# Nanobody side chains against a DUF6891 domain

The site on this DUF6891 domain-containing protein from Streptomycetaceae posed a mixed chemical problem: glycine- and alanine-rich helices and aromatic side chains lay beside a strongly acidic stretch. A binder had to cover nonpolar surface while accommodating the neighboring charge. All structures and outcomes here were computed, and none was measured.

Target: MTQDTDTALSPDVLLEARERARELIRCGFQEPDEIAESLVEVLDDQGLTQEEAERIVAPLWTERLAEQAHWPETTDVDRLMDAFDLLEDQGIVAAMDFTCCAGCGYAEIGGEADEDSRGFVFFHQQDTEAAAAGRGLMLRYGAFSTGEAPGGETDGESDAESDAESEEAAGRRTAEIGRTVVAALEAVGLPVEWNGSPRTAIRVAPLEWLNRLPE

Starting nanobody: QVQLVESGGGLVQAGGSLRLSCAASGRTSSLYLMGWFRQAPGKEREFVAAINLSSGSTYYADSVKGRFTISRDNAKNTVYLQMNSLKPEDTAVYYCAASLSPYVPYLEEAYAYWGQGTQVTVSS

Here is the predicted structure of the unmutated complex.
Amino acid sequence: MTQDTDTALSPDVLLEARERARELIRCGFQEPDEIAESLVEVLDDQGLTQEEAERIVAPLWTERLAEQAHWPETTDVDRLMDAFDLLEDQGIVAAMDFTCCAGCGYAEIGGEADEDSRGFVFFHQQDTEAAAAGRGLMLRYGAFSTGEAPGGETDGESDAESDAESEEAAGRRTAEIGRTVVAALEAVGLPVEWNGSPRTAIRVAPLEWLNRLPE
Amino acid sequence: QVQLVESGGGLVQAGGSLRLSCAASGRTSSLYLMGWFRQAPGKEREFVAAINLSSGSTYYADSVKGRFTISRDNAKNTVYLQMNSLKPEDTAVYYCAASLSPYVPYLEEAYAYWGQGTQVTVSS
Repeated sequence: MTQDTDTALSPDVLLEARERARELIRCGFQEPDEIAESLVEVLDDQGLTQEEAERIVAPLWTERLAEQAHWPETTDVDRLMDAFDLLEDQGIVAAMDFTCCAGCGYAEIGGEADEDSRGFVFFHQQDTEAAAAGRGLMLRYGAFSTGEAPGGETDGESDAESDAESEEAAGRRTAEIGRTVVAALEAVGLPVEWNGSPRTAIRVAPLEWLNRLPE
Repeated sequence: QVQLVESGGGLVQAGGSLRLSCAASGRTSSLYLMGWFRQAPGKEREFVAAINLSSGSTYYADSVKGRFTISRDNAKNTVYLQMNSLKPEDTAVYYCAASLSPYVPYLEEAYAYWGQGTQVTVSS
């Protein structure tokens, strides 16, 4: 049986792998093998294999499970999930840890919608990382276009109705979704920072990011 | 993946006109919006105009509505910004941008692709 740790990894690579693994574990959305895969994507050119990454992640995962046994029964993240459920009941697609970044999220969120969807709210993976680091959570939101189905398909008749829409009119629909999102967050007791502008994200802060690991 | 190249900027007297062009190349079939943002010195970049490449729907910032017209040439994968009745306040670097999403035409973070920018200077 080969001893991989003696020959492949420098102390700096091991430190970086552990620090990154702790960050991803704090986010709370990935399984251990997914976390290990993420480490390899960044560190494989420095000798990190999937097997070694899994050995790094396993004890950190166990440590996190022990920590969460002492958390309150209801966390701020649980309240966030309740707010997202309230928004789904109101025809707002509400997606957590959705895609890697804002641009991808806006491009893909239409695929989560159905015919009755009014708009959307999401936070992406980098937003999760910022929240887990104690910097608050940024939420992205918007209204779906008039009559538009998911995936960007258009009915011929509805396309003509939107040809001359002003920025102000489009912004008002987005701001209406934003107000609905804020109301749901406040209803579950979460603090919200938002200036009312459809051009700015909604910030949930302060927010204690205690997201229970998936089972 | 997608490259955007602006042209048509320059110096013009107040009241004059300019026409900006933005040519898109690469994987353009996935684009929903193309548009223009501008940034004056010391200011945040702001939305100017956008067009939905499928429907032809247009969107304008209130500050330019009635003076600027965005249009497209589907065959050339090019959008144009006709700027009339120019004011010194229109002086800025104008950026072409393209989005993979149709939902928020005015929101800069929804635009995945950006040109290098072209200077427009309006003298008083």

Numbering is sequential along each chain, without an antibody scheme. Mutations always refer to the binder, and each round began from the working design, the best so far.

## 1. S57->G + Y106->F + A110->V + A112->E

In CDR3, binder Y106 lay against target E167, A170, G171 and P198 and hydrogen-bonded to T174. Binder A110 touched target Y106, S57 in CDR2 grazed target D163, and A112 had no stable partner.

In this model, the mutations appeared to improve binding, and all four entered the working design. F106 traded the hydrogen bond for packing on target T174 and R199, V110 stayed against target Y106, and G57 and E112 made no lasting contact. Closer nonpolar packing may have helped, but no mutation could be credited alone.

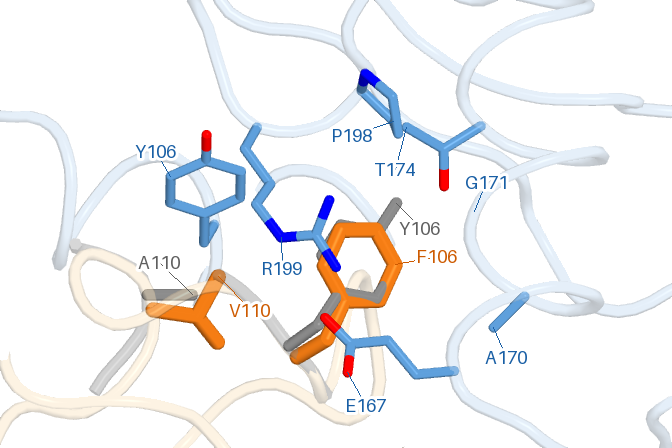
Y106->F + A110->V near target Y106, E167 and T174, with old side chains gray, new ones orange and target residues blue. Only one of the repeated predictions is pictured each time, with dashes for its possible hydrogen bonds; the text counts only contacts that most of the models share.

## 2. L100->P + Y103->W + V104->D + F106->I

Binder Y103 rested on target I109, G110, F120 and F144, while F106 covered the patch around target G171. L100 and V104 made only glancing contacts.

With these mutations in place, predicted binding was far worse than the working design's. No reliable pose emerged. Reshaping both aromatic contacts, stiffening the loop and adding charge near target F120 were all possible causes.

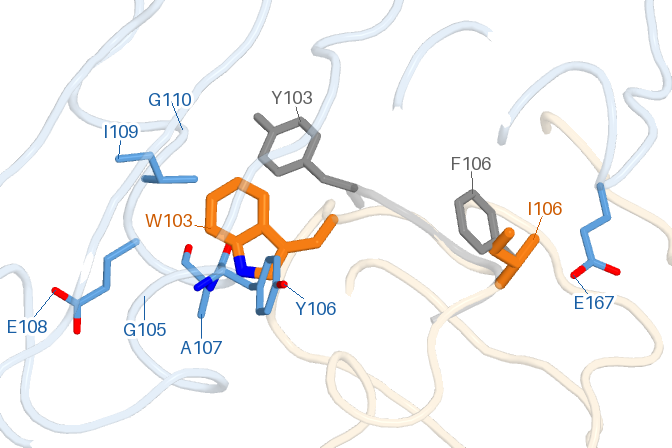
Y103->W + F106->I laid onto the earlier pose, near target I109, G110 and E167.

## 3. Y59->F + Y103->D + V110->L

Binder Y59 leaned on target E165, Y103 on the patch around target F120, and V110 on target Y106.

Next to the working design, this variant was predicted to bind far worse. Its placement was uncertain. A carboxylate facing nonpolar surface made D103 the likeliest culprit, though it was not tested alone.

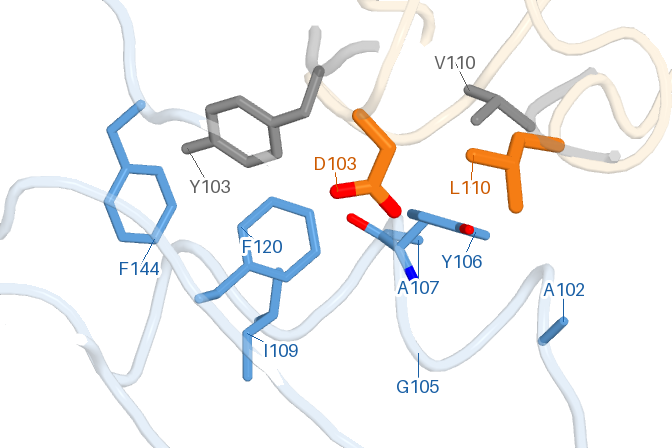
Y103->D + V110->L laid onto the earlier pose, near target Y106, I109, F120 and F144.

## 4. V110->T

Binder V110 sat against the ring of target Y106.

The variant showed reduced binding in the model. T110 still touched the ring, but the pose moved and binder Y60 lost its backbone hydrogen bond to target E165. Threonine is shaped like valine, so its polar hydroxyl probably suited this contact less than a methyl.

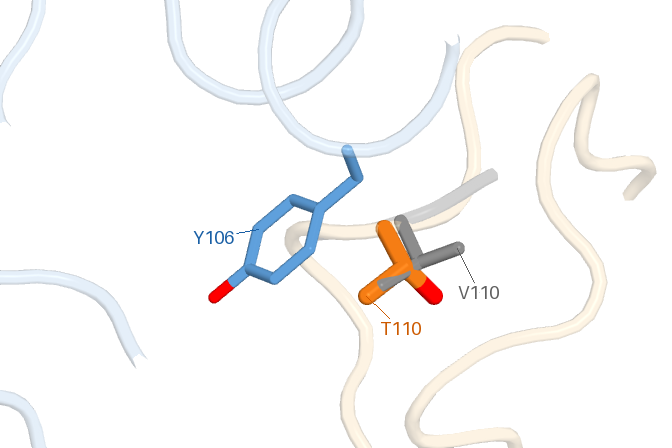
V110->T beside target Y106.

## 5. S55->L

Binder S55, in CDR2, only brushed target E148.

Introducing leucine brought essentially no shift in predicted binding, and serine stayed. L55 found no steady partner, suggesting a position peripheral to the interface.

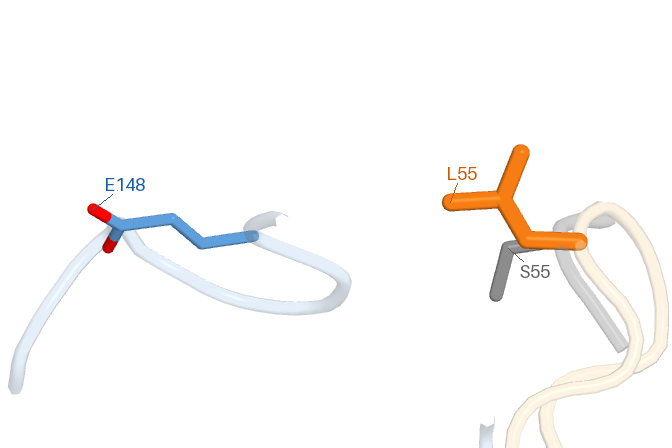
S55->L near target E148.

## 6. S101->G

Binder S101 nestled against target Y106 and hydrogen-bonded to its backbone.

Modeling suggested that the binder lost much of its affinity, and no dependable pose remained. Glycine removes the hydroxyl and loosens the backbone, so serine probably both anchored and shaped CDR3.

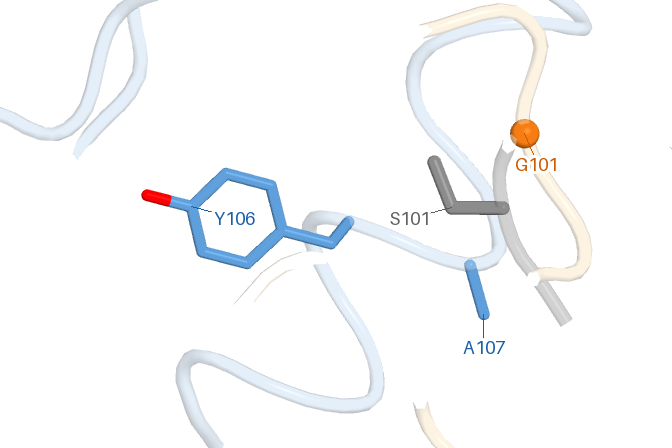
S101->G beside target Y106 and A107.

## 7. G57->N

Binder G57 had no consistent contact with the target.

In this model, asparagine appeared to leave binding no better or worse, and glycine stayed. N57 merely skimmed target D163, apparently too little to matter.

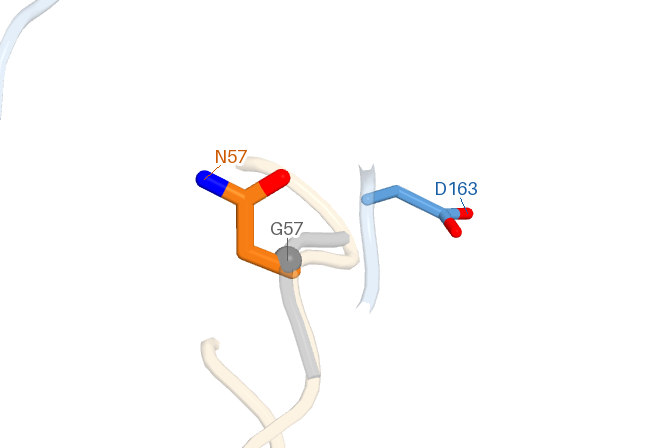
G57->N near target D163.

## 8. T58->R + L100->I + L107->V

Binder T58 made a backbone hydrogen bond with target E165, L100 grazed target A107, and L107 lay on target Y106 and R199.

With these mutations in place, the target was predicted to be engaged less well. R58 kept the bond and reached target A160 and A164, and I100 settled on target A107, but V107 hardly reached its partners. Binder F106 also lost target R199, and binder E109 stopped packing on target Y106. Shortening residue 107 may have loosened CDR3.

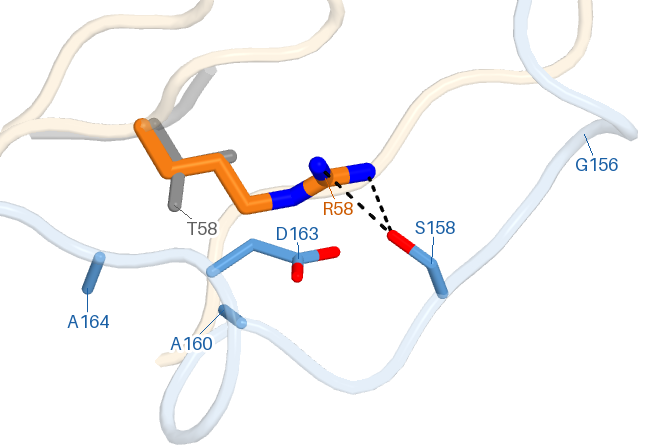
T58->R near target A160, D163 and A164.

## 9. N52->D + Y59->F + S101->D + Y103->L

Binder N52 skimmed target E148 and Y59 touched target E165. S101 bonded to the backbone of target Y106, and Y103 covered the patch around target F120.

Next to the working design, predicted binding was far weaker, with no trustworthy pose. Aspartate cannot donate serine's hydrogen bond and leucine lacks a flat ring, though the separate costs were unresolved.

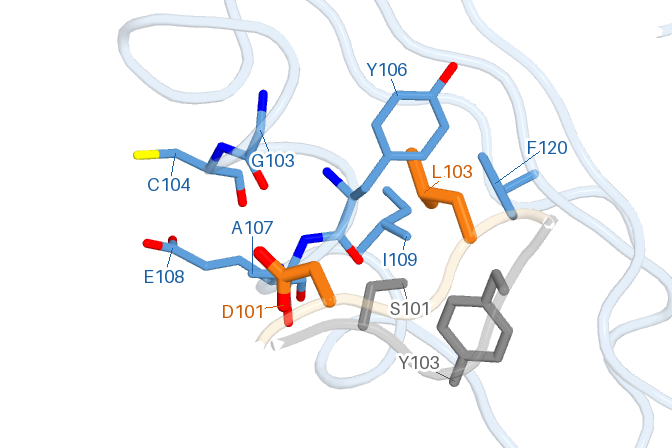
Y103->L + S101->D laid onto the earlier pose, near target Y106, I109 and F120.

## 10. L100->P + S101->E + L107->M

Binder L100 lightly touched target A107, S101 held the backbone of target Y106, and L107 contacted target Y106 and R199.

The variant showed greatly reduced binding in the model and could not be placed with confidence. This fitted a need for serine at 101, although proline could also have distorted the loop.

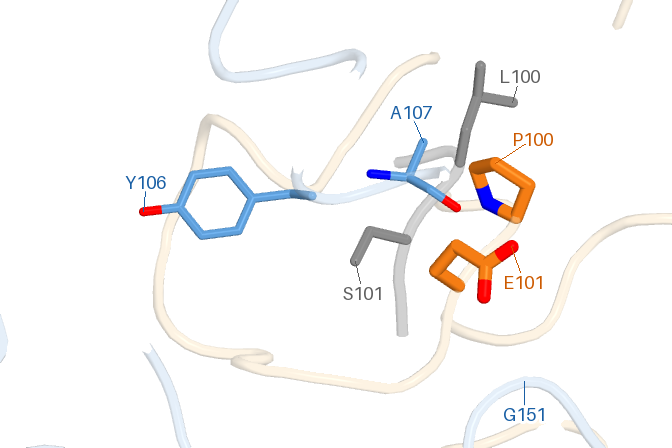
S101->E + L100->P near target Y106 and A107.

## 11. F106->L

Binder F106 spanned target E167, A170, G171, T174, P198 and R199.

Introducing leucine brought a steep decline in predicted binding. L106 retained only target E167, and the pose shifted. Binder F47 lost target E167, binder D62 approached its like charge, and binder Y60 lost its bond to target E165. Hydrophobicity alone seemed insufficient: this patch probably needed a broad, flat ring.

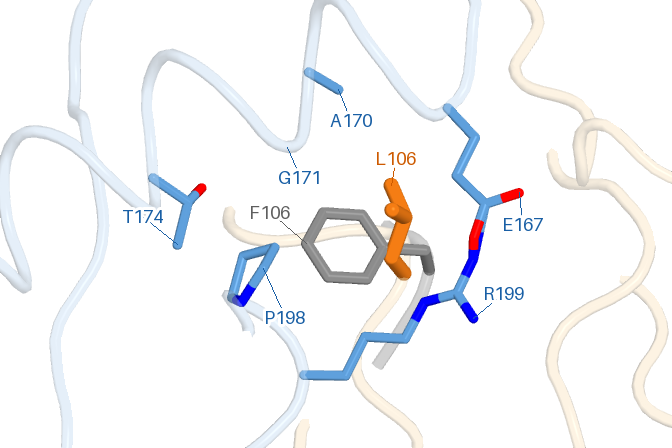
F106->L near target E167, G171, T174 and P198.

## 12. S55->Y + V104->I + F106->M

Binder S55 grazed target E148, V104 lightly touched several target residues including F120, and F106 lay across the helix at target G171.

Modeling suggested a large loss of affinity, leaving no credible pose. Losing the ring at 106 was a plausible cause, as with leucine, but the other mutations could have contributed.

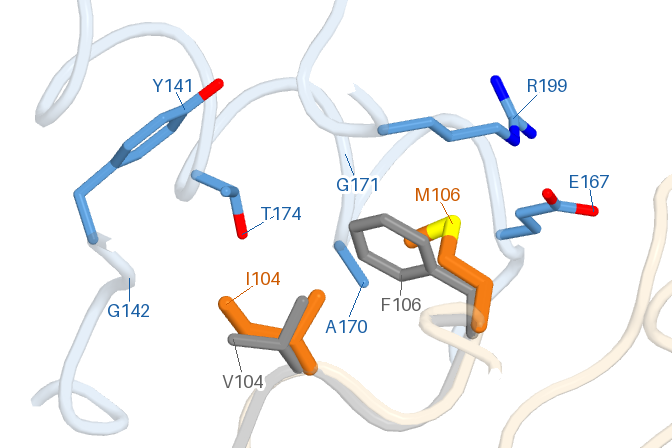
F106->M + V104->I laid onto the earlier pose, near target Y141, G171 and T174.

## 13. L100->R

Binder L100 made only marginal contact with target A107.

In this model, arginine appeared to improve binding, and it joined the working design. R100 packed against target A107, and binder E112 gained contact with target G103. No salt bridge to the target appeared, so the benefit may have come from packing or general attraction to an acidic protein.

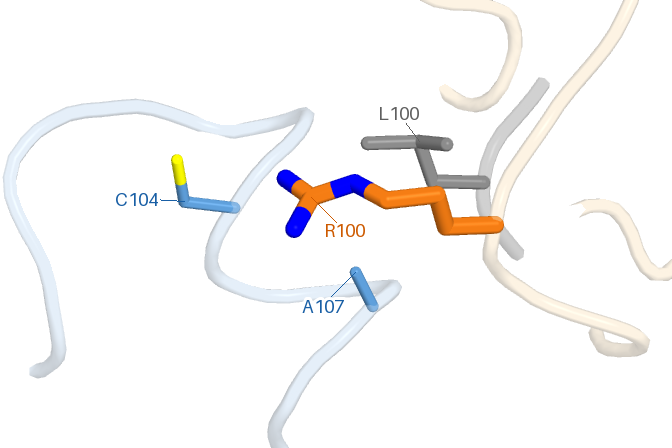
L100->R beside target C104 and A107.

## 14. S30->I + S54->D + G57->R

Binder S30 in CDR1, and S54 and G57 in CDR2, all lacked steady target contacts.

With these mutations in place, the target was predicted to be engaged better, and all three were kept. R57 lay against target T146 and D163 and formed a salt bridge with E165, while I30 and D54 remained unengaged. A long cation reaching the acidic strand was the likeliest explanation, although it was not isolated.

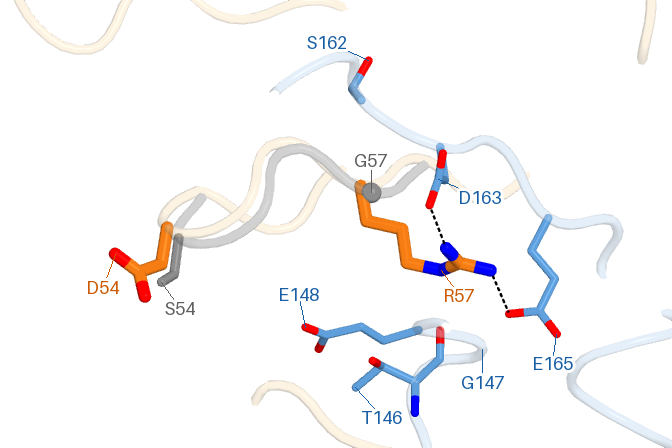
G57->R + S54->D near target T146, D163 and E165.

## 15. R57->K + V104->T + F106->Y + V110->M

Binder R57 bridged to target E165, V104 touched target F120, F106 covered the patch around target G171, and V110 met target Y106.

Next to the working design, this variant was predicted to bind far worse. K57 kept the salt bridge but approached target R173, a like charge. T104 lost target F120, and binder Y103 lost target I109. Binder Y106 regained its bond to target T174, and M110 stayed on target Y106. Repulsion and poorer packing may have combined, but the contacts did not single out a cause.

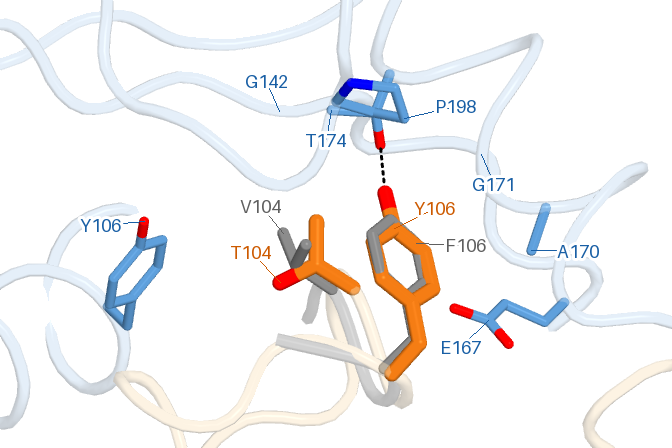
F106->Y + V104->T near target Y106, G171 and T174.

## 16. F106->A

The ring of binder F106 stretched from target E167 to P198 and R199.

The variant showed sharply reduced binding in the model. A106 touched only target E167, while binder R57 and K65 lost target D163 and S166, respectively. A methyl presumably left most of the patch uncovered.

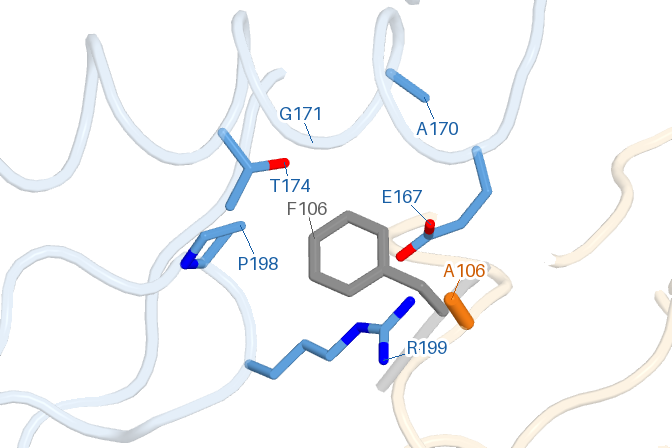
F106->A near target E167, G171, T174 and P198.

## What the target wanted

The best design came from round 14 and was predicted to bind far better than the start, with a confidently modeled interface. It carried S30->I + S54->D + S57->R + L100->R + Y106->F + A110->V + A112->E.

Final nanobody: QVQLVESGGGLVQAGGSLRLSCAASGRTSILYLMGWFRQAPGKEREFVAAINLDSGRTYYADSVKGRFTISRDNAKNTVYLQMNSLKPEDTAVYYCAASRSPYVPFLEEVYEYWGQGTQVTVSS

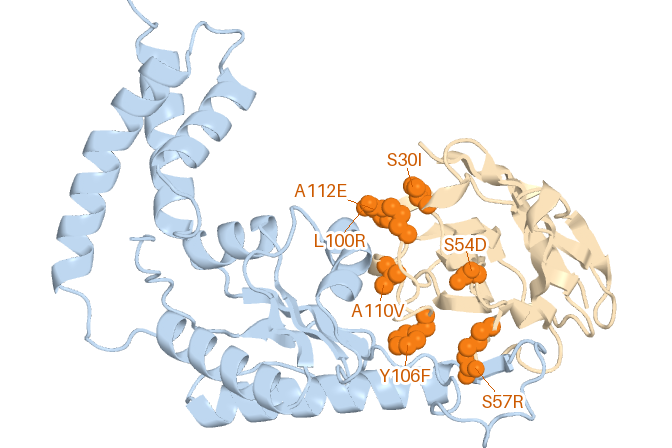
The final complex, with the target pale blue, the binder pale orange and side chains changed from the start as orange spheres.

The predictions favored an aromatic ring at binder 106, with phenylalanine in the best design, and serine at 101 to bond with the target backbone. Valine at 110 and arginine at 100 were also preferred. Y103 on the nonpolar patch and L107 against target R199 looked worth keeping, though they were only changed alongside other residues.

Along the acidic stretch, the models favored arginine at binder 57, beside backbone pairing through T58 and Y60. Binder E109 supplied another salt bridge, to target R140. Binder position 55 tolerated leucine, and 30 and 54 made no steady contact.

The predictions argued against aliphatic residues at 106, glycine at 101 and threonine at 110 and, less directly, against acidic side chains at 101, 103 and 104.